# Fitting a minibinder to an anti-sigma factor antagonist

The most distinctive residue at this site is a serine at the start of a helix, beside a patch of methionine, leucine and isoleucine side chains. It belongs to the target, an anti-sigma factor antagonist from Thermomonosporaceae. Every structure and binding effect here is computed, and none is measured.

Target sequence: MRQLTLTTRGRDGCAVISLRGELDIASADDLRRHLHAARRTHGDHLVLDLDDLEFMDSHGLSVIIGCHKAVTAGAGSLALTGARPIVRRTLQITGLDRRLSLYDTVEEATASTARTARTAPAPAPPAGEAATRPEATPA

Starting minibinder, 84 residues: MSKIISDKAAEKLLKKFEKLFGKKEAKKLEKVIKKFRKRLEKGEIEDDYLKYGILFFAAQILIEHGREEDYDELKKYVEDFIND

Predicted complex (target, then binder):
């Protein structure tokens, strides 16, 4: 049984969370708790580095989507980077790569986040729905 | 416009997936639908993400089995059930 390993570092005003191993029903809550802690420490500009993620299912996706909604309800952001071929292609054909802002590298994701924050077009939460406080939700 | 799938539509979708991919994959999809429904009901995800949860699951199976060309037809089938 492969485990999910999560690490966080700060970079260019973002929390970069590296995922290694398998993100599925057994490990999704670990990701949710880790993202919650990362937001409290580093703020709400997140980059999820998927380069070493061997597998992701829809349970892992639900955590990422919940976190994306939670941070974008304020003035935060969430981006994905990398991903191995099956995960990357799955995100691409479903259109989730655009909805969740998939980049090739962490450098591209952090540069895009910094440019957006500095030019400050009026940030609008997606779908206009206000979330409850984020620490009670999957991110 | 609601994106919540009815119980009847979910049963039909699960039977379709069972025919296409077998009982094991259909049971996994049932858990996916339950998880996304709970998050929708709690307001933790936007309405249309139930569709994306189902489509991500289906696309991943199709790609893993070299059947990516079947995705567009399955997407239309899923969307018809969700918009019911």
């Amino acid at each position: 049984m492969r485990q999910l390993t999560l690490t966080t570092r700060g970079r260019d005003g973002c929390a970069v969370i590296s995922l290694r191993g398998e993100l599925d029903i057994a490990s999704a809550d670990d990701l949710r708790r880790h993202l919650h802690a990362a937001r409290r420490t580093h703020g709400d500009h997140l980059v999820l580095d998927l380069d070493d993620l061997e597998f992701m299912d829809s349970h892992g996706l639900s955590v990422i989507i919940g976190c994306h909604k939670a941070v974008t309800a304020g003035a935060g952001s969430l981006a994905l980077t990398g991903a191995r071929p099956i995960v990357r292609r799955t995100l691409q054909i479903t259109g989730l790569d655009r909805r969740l802002s998939l980049y090739d590298t962490v450098e591209e994701a952090t540069a895009s986040t910094a440019r957006t924050a500095r030019t400050a077009p009026a940030p609008a939460p997606p779908a206009g729905e206000a979330a409850t406080r984020p620490e009670a939700t999957p991110a | 416009m609601s994106k919540i799938i009815s119980d009847k539509a979910a049963e039909k979708l699960l039977k379709k997936f069972e025919k296409l991919f077998g009982k094991k994959e259909a049971k996994k999809l049932e858990k996916v639908i339950k998880k996304f429904r709970k998050r929708l009901e709690k307001g933790e995800i936007e309405d249309d993400y139930l569709k994306y949860g189902i489509l991500f699951f289906a696309a991943q199976i199709l790609i893993e089995h070299g059947r990516e060309e079947d995705y567009d037809e399955l997407k239309k089938y899923v969307e018809d059930f969700i918009n019911d």

That serine is the target's S58. Each round changes binder residues in the running best, which begins as the starting design.

## Round 1: L to F at position 55, F to N at 56, E to L at 68

The binder's L55 grazes target T94, F56 sits among target M56, D57, L61, T90, L91 and L96, and E68 forms a salt bridge with target R89. With these changes installed, the design is predicted to be a far inferior binder. No reliable complex emerges. A small polar asparagine probably suits that greasy pocket poorly, though the lost salt bridge may contribute.

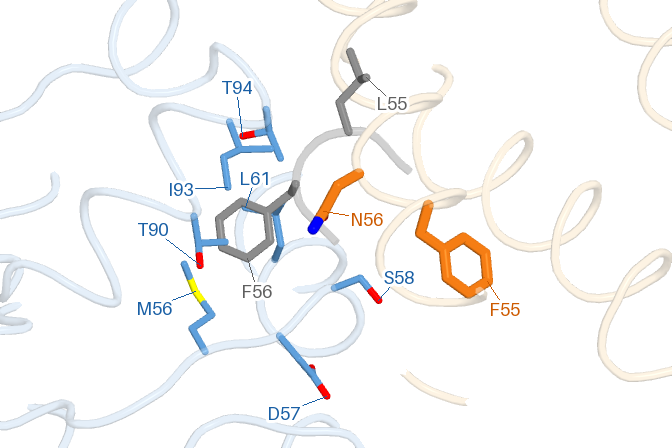
Binder positions 56 (F to N) and 55 (L to F) near target M56, L61 and T94, with old side chains gray, new ones orange and target residues blue. Throughout, dashed lines are the polar contacts of just the one model drawn; the discussion ignores those that don't recur across predictions.

## Round 2: E to D at position 46, L to M at 62

The binder's loop residue E46 pairs with target R99, while L62 has no steady target contact. Here the changes sharply lower predicted binding. D46 pairs with target K69 instead, M62 stays off the interface, and the binder's hydrogen bonds from Y49 to target R99 and G53 to target S58 disappear. The binder seems to shift, but either change could be responsible.

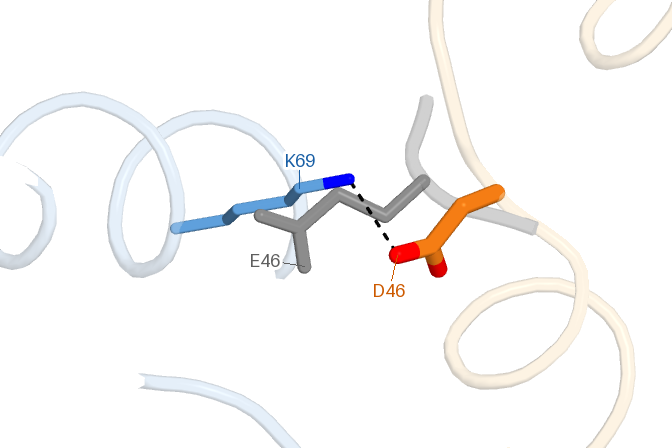
E to D at position 46 with target K69, the old binder laid onto the new pose.

## Round 3: V to A at position 32, Q to F at 60

The binder's V32 rests on target S58 and H59, and Q60 hydrogen-bonds to the backbone of target M56. The predicted effect on binding is strongly detrimental. The binder has no dependable placement. Phenylalanine cannot make that hydrogen bond and alanine offers less packing, so both are suspects.

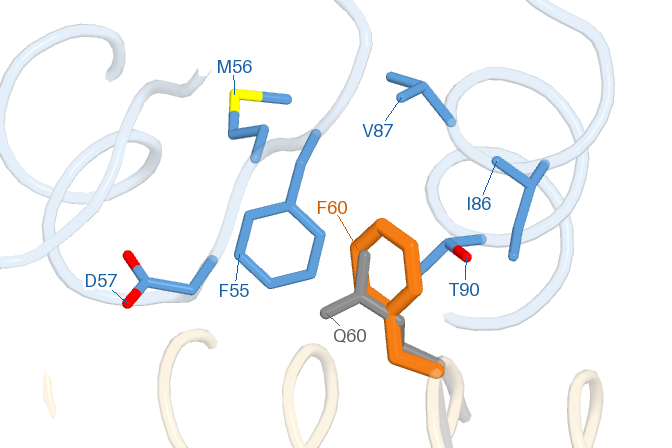
Q to F at position 60, near target F55, M56 and D57.

## Round 4: F to H at position 36, G to A at 53

The binder's F36 covers target S58 and S62, and the G53 backbone hydrogen-bonds to target S58. Predicted affinity for the target: much worse. H36 touches target H59 and hydrogen-bonds to target S62, while A53 only brushes target S58. The new polar contact apparently fails to repay the loosened grip on S58.

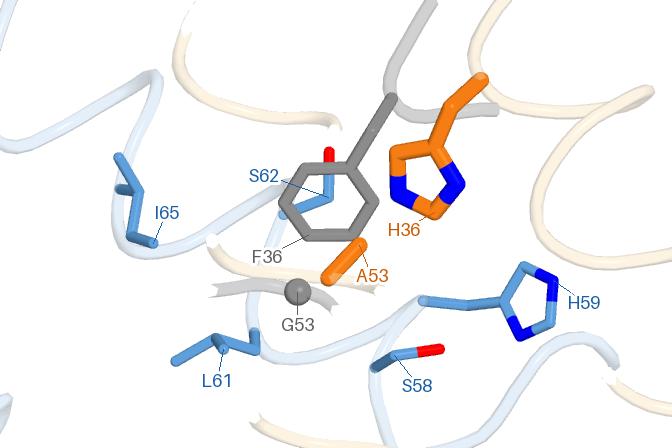
F to H at position 36 and G to A at 53, near target S58, H59 and S62.

## Round 5: Y to Q at position 49, F to W at 56

The binder's Y49 lies against target I65, L96 and R99, hydrogen-bonding to the arginine, and F56 occupies the hydrophobic pocket. With this pair installed, the design is predicted to be a far superior binder, and it becomes the running best.

W56 keeps the old pocket contacts, reaches target V87 and hydrogen-bonds to the backbone of target M56. Q49 still touches target I65 and hydrogen-bonds to both the side chain and backbone of target S62. Binder D48 also gains a salt bridge with target K69. Tryptophan plausibly fills the pocket better while its ring NH satisfies a backbone carbonyl, but the credit cannot be split between the changes.

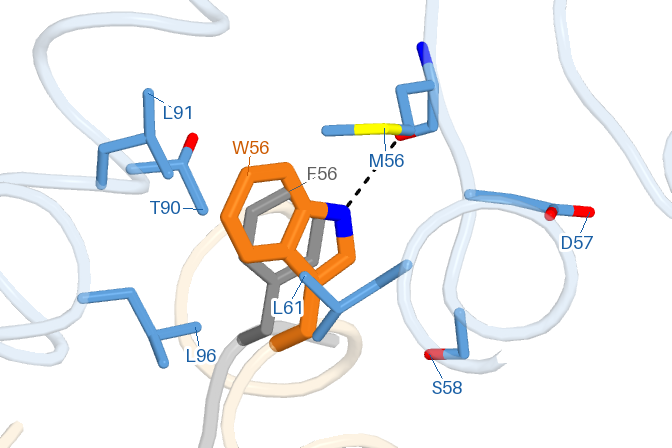
F to W at position 56, among target M56, L61, T90, L91 and L96.

## Round 6: K to Q at position 35, D to P at 47, Y to F at 71

The binder's K35 leans on target H59, D47 has no lasting contact, and Y71 lies on target I93 and T94. Here the changes keep predicted binding steady, and the running best stays. Q35 adds a hydrogen bond to target H59, P47 remains clear of the target, and F71 keeps the same partners. The ring at 71 seems to matter more than its hydroxyl.

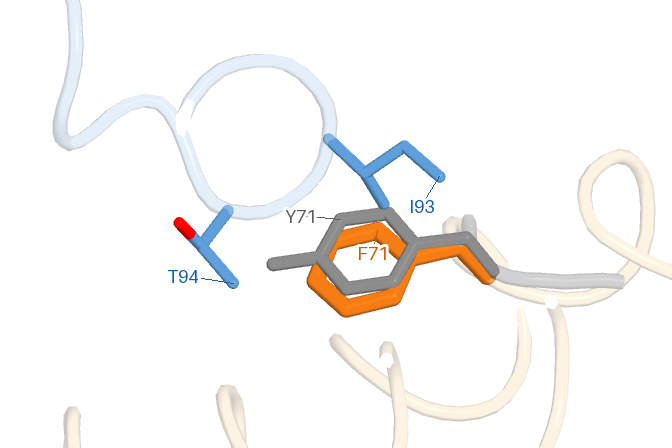
Y to F at position 71, beside target I93 and T94.

## Round 7: D to E at position 48, F to L at 57, E to P at 68

The binder's D48 pairs with target K69, the F57 backbone bonds to target S58, and E68 pairs with target R89. The predicted effect on binding is about neutral, so nothing is kept. The longer E48 reaches both K69 and R99 on the target, while L57 and P68 retain only glancing contact. Gains may offset losses, or these contacts may count for little.

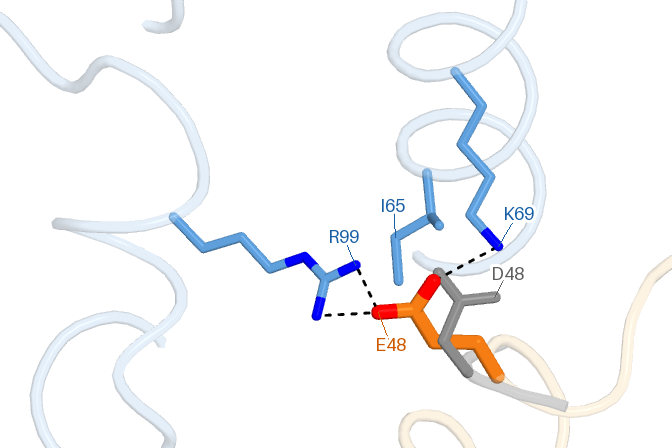
D to E at position 48, near target I65, K69 and R99.

## Round 8: F to L at position 36, D to E at 48, Y to K at 52

The binder's F36 spans target S58, H59 and S62, D48 pairs with target K69, and Y52 covers target I65, L96 and R99. Predicted affinity: much worse. L36 hardly reaches the target, E48 loses contact, and K52 puts a positive charge near target R99. Since E48 was tolerated in round 7, the lost rings and the charge repulsion are likelier causes.

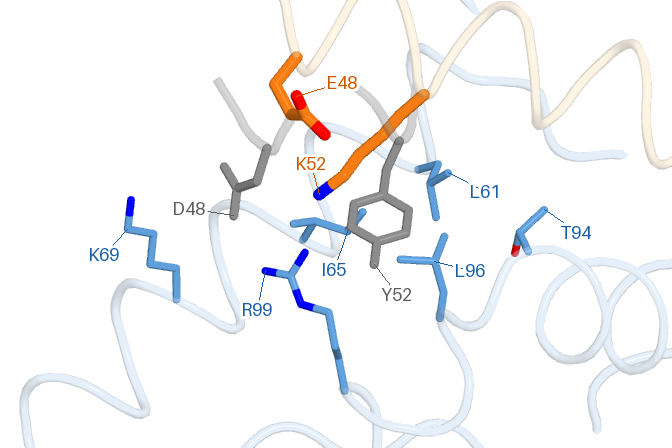
Y to K at position 52 and D to E at 48, near target I65, K69, L96 and R99.

## Round 9: Q to L at position 49, W to N at 56, Q to F at 60

The binder's Q49 hydrogen-bonds to target S62, while W56 and Q60 both bond to the backbone of target M56. With these installed, the design is expected to be a far weaker binder. No convincing complex forms, as in the earlier rounds containing N56 or F60. Losing the pocket-filling ring along with these hydrogen bonds probably leaves too little to anchor it.

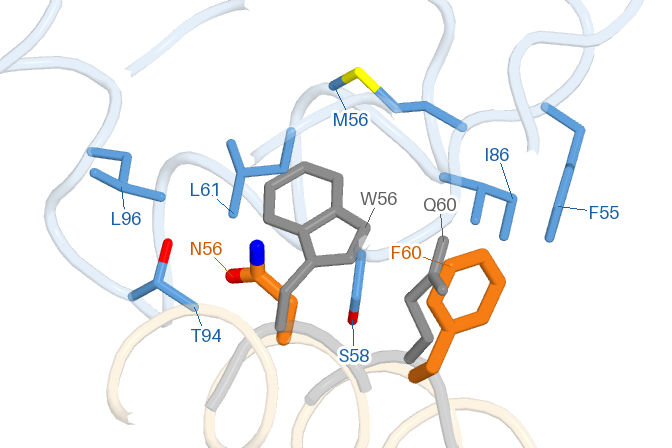
W to N at position 56 and Q to F at 60 near target M56 and L61, the variant laid onto the earlier design's pose.

## Round 10: Q to Y at position 49, W to F at 56, A to V at 59

The binder's Q49 holds target S62, W56 fills the pocket, and A59 skims target T90, I93 and T94. Here the changes greatly lower predicted binding, and the pose is uncertain. This variant is simply the starting design plus V59. Because the start does have a defined interface, the branched valine is probably too bulky at this spot.

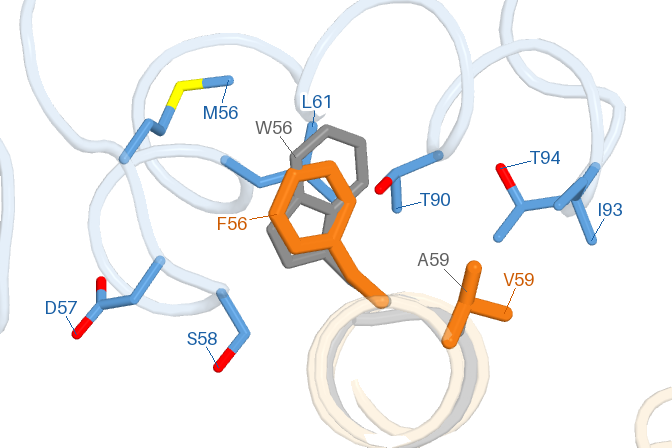
W to F at position 56 and A to V at 59, near target M56, L61, T90 and I93.

## Round 11: L to I at position 55, F to Q at 57, Q to M at 60

The binder's L55 grazes target T94, the F57 backbone bonds to target S58, and Q60 bonds to target M56 and touches T90. The computed effect on binding is strongly detrimental. I55 packs against target T94 and Q57 keeps the backbone bond, but M60 only rests on target F55 and M56. Its missing hydrogen bond is a plausible cause, consistent with the F60 variants.

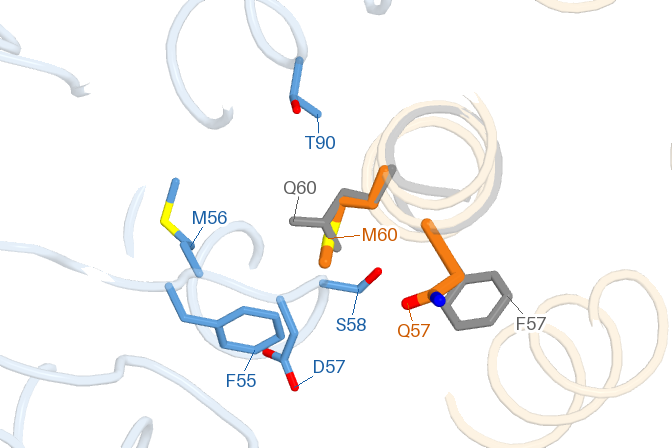
Q to M at position 60 and F to Q at 57, near target F55, M56 and S58.

## Round 12: E to D at position 46, Q to I at 49, F to M at 57

In the running best, E46 pairs with target K69, Q49 bonds to target S62, and F57 bonds to target S58. Predicted affinity: roughly maintained, so the running best stands. D46 keeps the salt bridge, I49 packs against target S62 and I65, and M57 barely meets target S58. Snug packing can apparently substitute for the hydrogen bonds at 49.

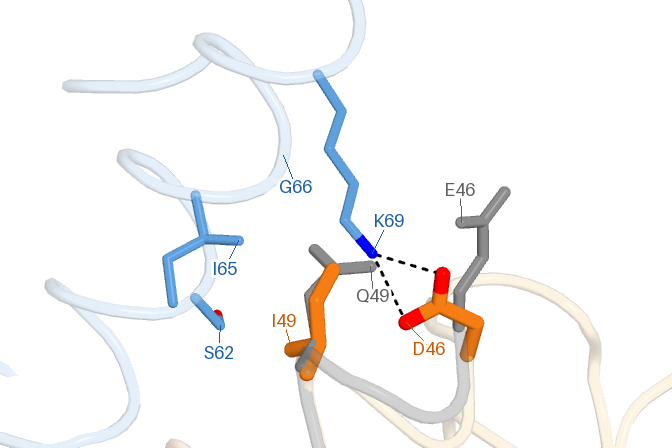
Q to I at position 49 and E to D at 46, near target S62, I65 and K69.

## Round 13: D to Q at position 48, Y to W at 52, W to L at 56

The binder's D48 pairs with target K69, Y52 covers target I65, L96 and R99, and W56 fills the pocket. With these installed, the design is predicted to bind far less well. Q48 loses contact, W52 keeps target I65 and L96, and L56 no longer reaches target M56, V87 or L91. An underfilled pocket and the lost salt bridge probably both contribute.

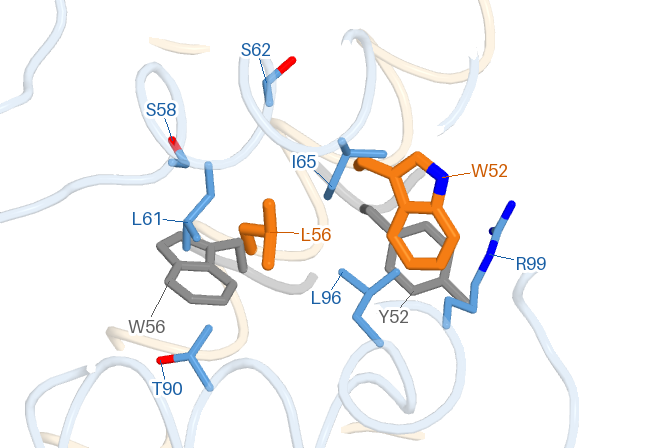
W to L at position 56 and Y to W at 52, near target L61, I65, T90 and L96.

## Round 14: K to G at position 3, E to D at 46, G to A at 53

The binder's K3 makes no steady target contact, E46 pairs with target K69, and the G53 backbone bonds to target S58. Here the changes raise predicted binding, and all are carried into the new running best.

G3 stays off the target, and D46 and A53 keep their predecessors' partners, so the contacts do not explain the gain. Alanine may steady the helix better than glycine. D46 and A53 each appeared in a much poorer variant earlier, so the surrounding sequence evidently matters.

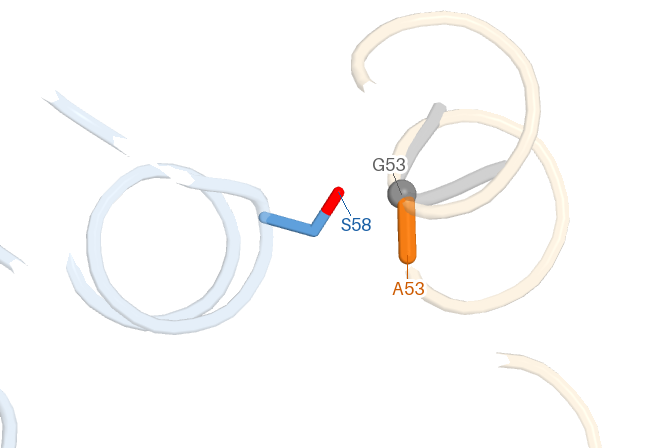
G to A at position 53, beside target S58.

## Round 15: F to M at position 21, I to A at 61, D to E at 72

None of these binder residues steadily touches the target. The predicted effect on binding is neutral, and the changes are dropped. The replacements also stay clear of the interface, which probably explains the indifference.

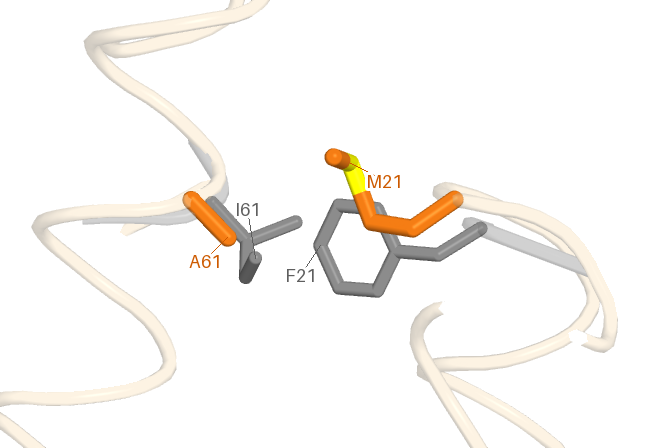
F to M at position 21 and I to A at 61, with no target residue close enough to draw.

## Round 16: E to K at position 11, K to Q at 35

The binder's E11 has no steady target contact, and K35 rests on target I25 and H59. Predicted affinity: about the same, so the running best stays. K11 makes no contact, and Q35 hydrogen-bonds to target H59, again without evident benefit.

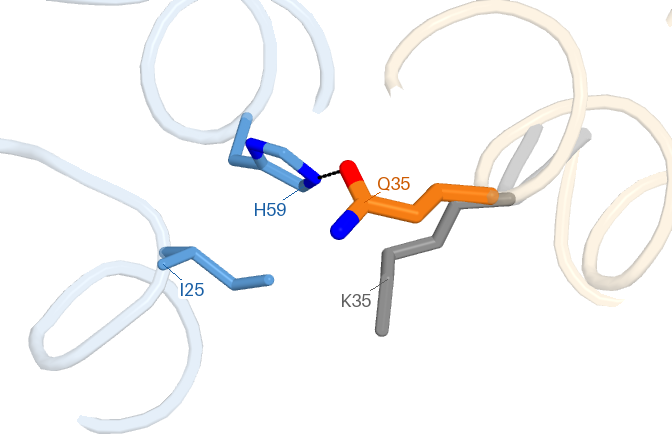
K to Q at position 35, beside target I25 and H59.

## What this target wants from a binder

The overall best comes from round 14 and is predicted to bind far better than the start, with a confidently modelled interface. It carries K to G at position 3, E to D at 46, Y to Q at 49, G to A at 53 and F to W at 56.

Final sequence: MSGIISDKAAEKLLKKFEKLFGKKEAKKLEKVIKKFRKRLEKGEIDDDQLKYAILWFAAQILIEHGREEDYDELKKYVEDFIND

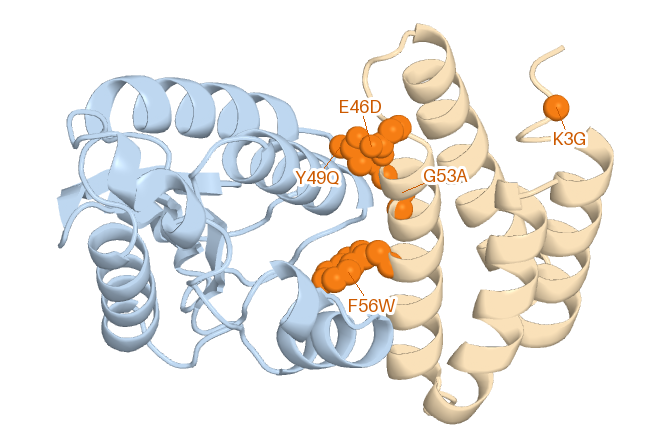
The final complex, with the target pale blue, the binder pale orange and side chains that differ from the start as orange spheres.

Most changes were tested in groups, so these preferences are inferences. The predictions favor tryptophan at binder position 56, filling the pocket around target L61, V87, L91 and L96, with glutamine at 60 joining it in bonding to the target M56 backbone. They favor aromatic rings at 36, over target S58 and H59, and at 52, over target I65 and L96. Glutamine or isoleucine at 49 suits target S62, a small residue at 53 fits against target S58, and acids at 46 and 48 complement target K69 and R99. Binder positions 35, 68 and 71 look more forgiving.

The predictions disfavor small or polar residues at 56, hydrophobic replacements at 60, extra bulk at 59, loss of the phenyl ring at 36, and a positive charge at 52 beside target R99.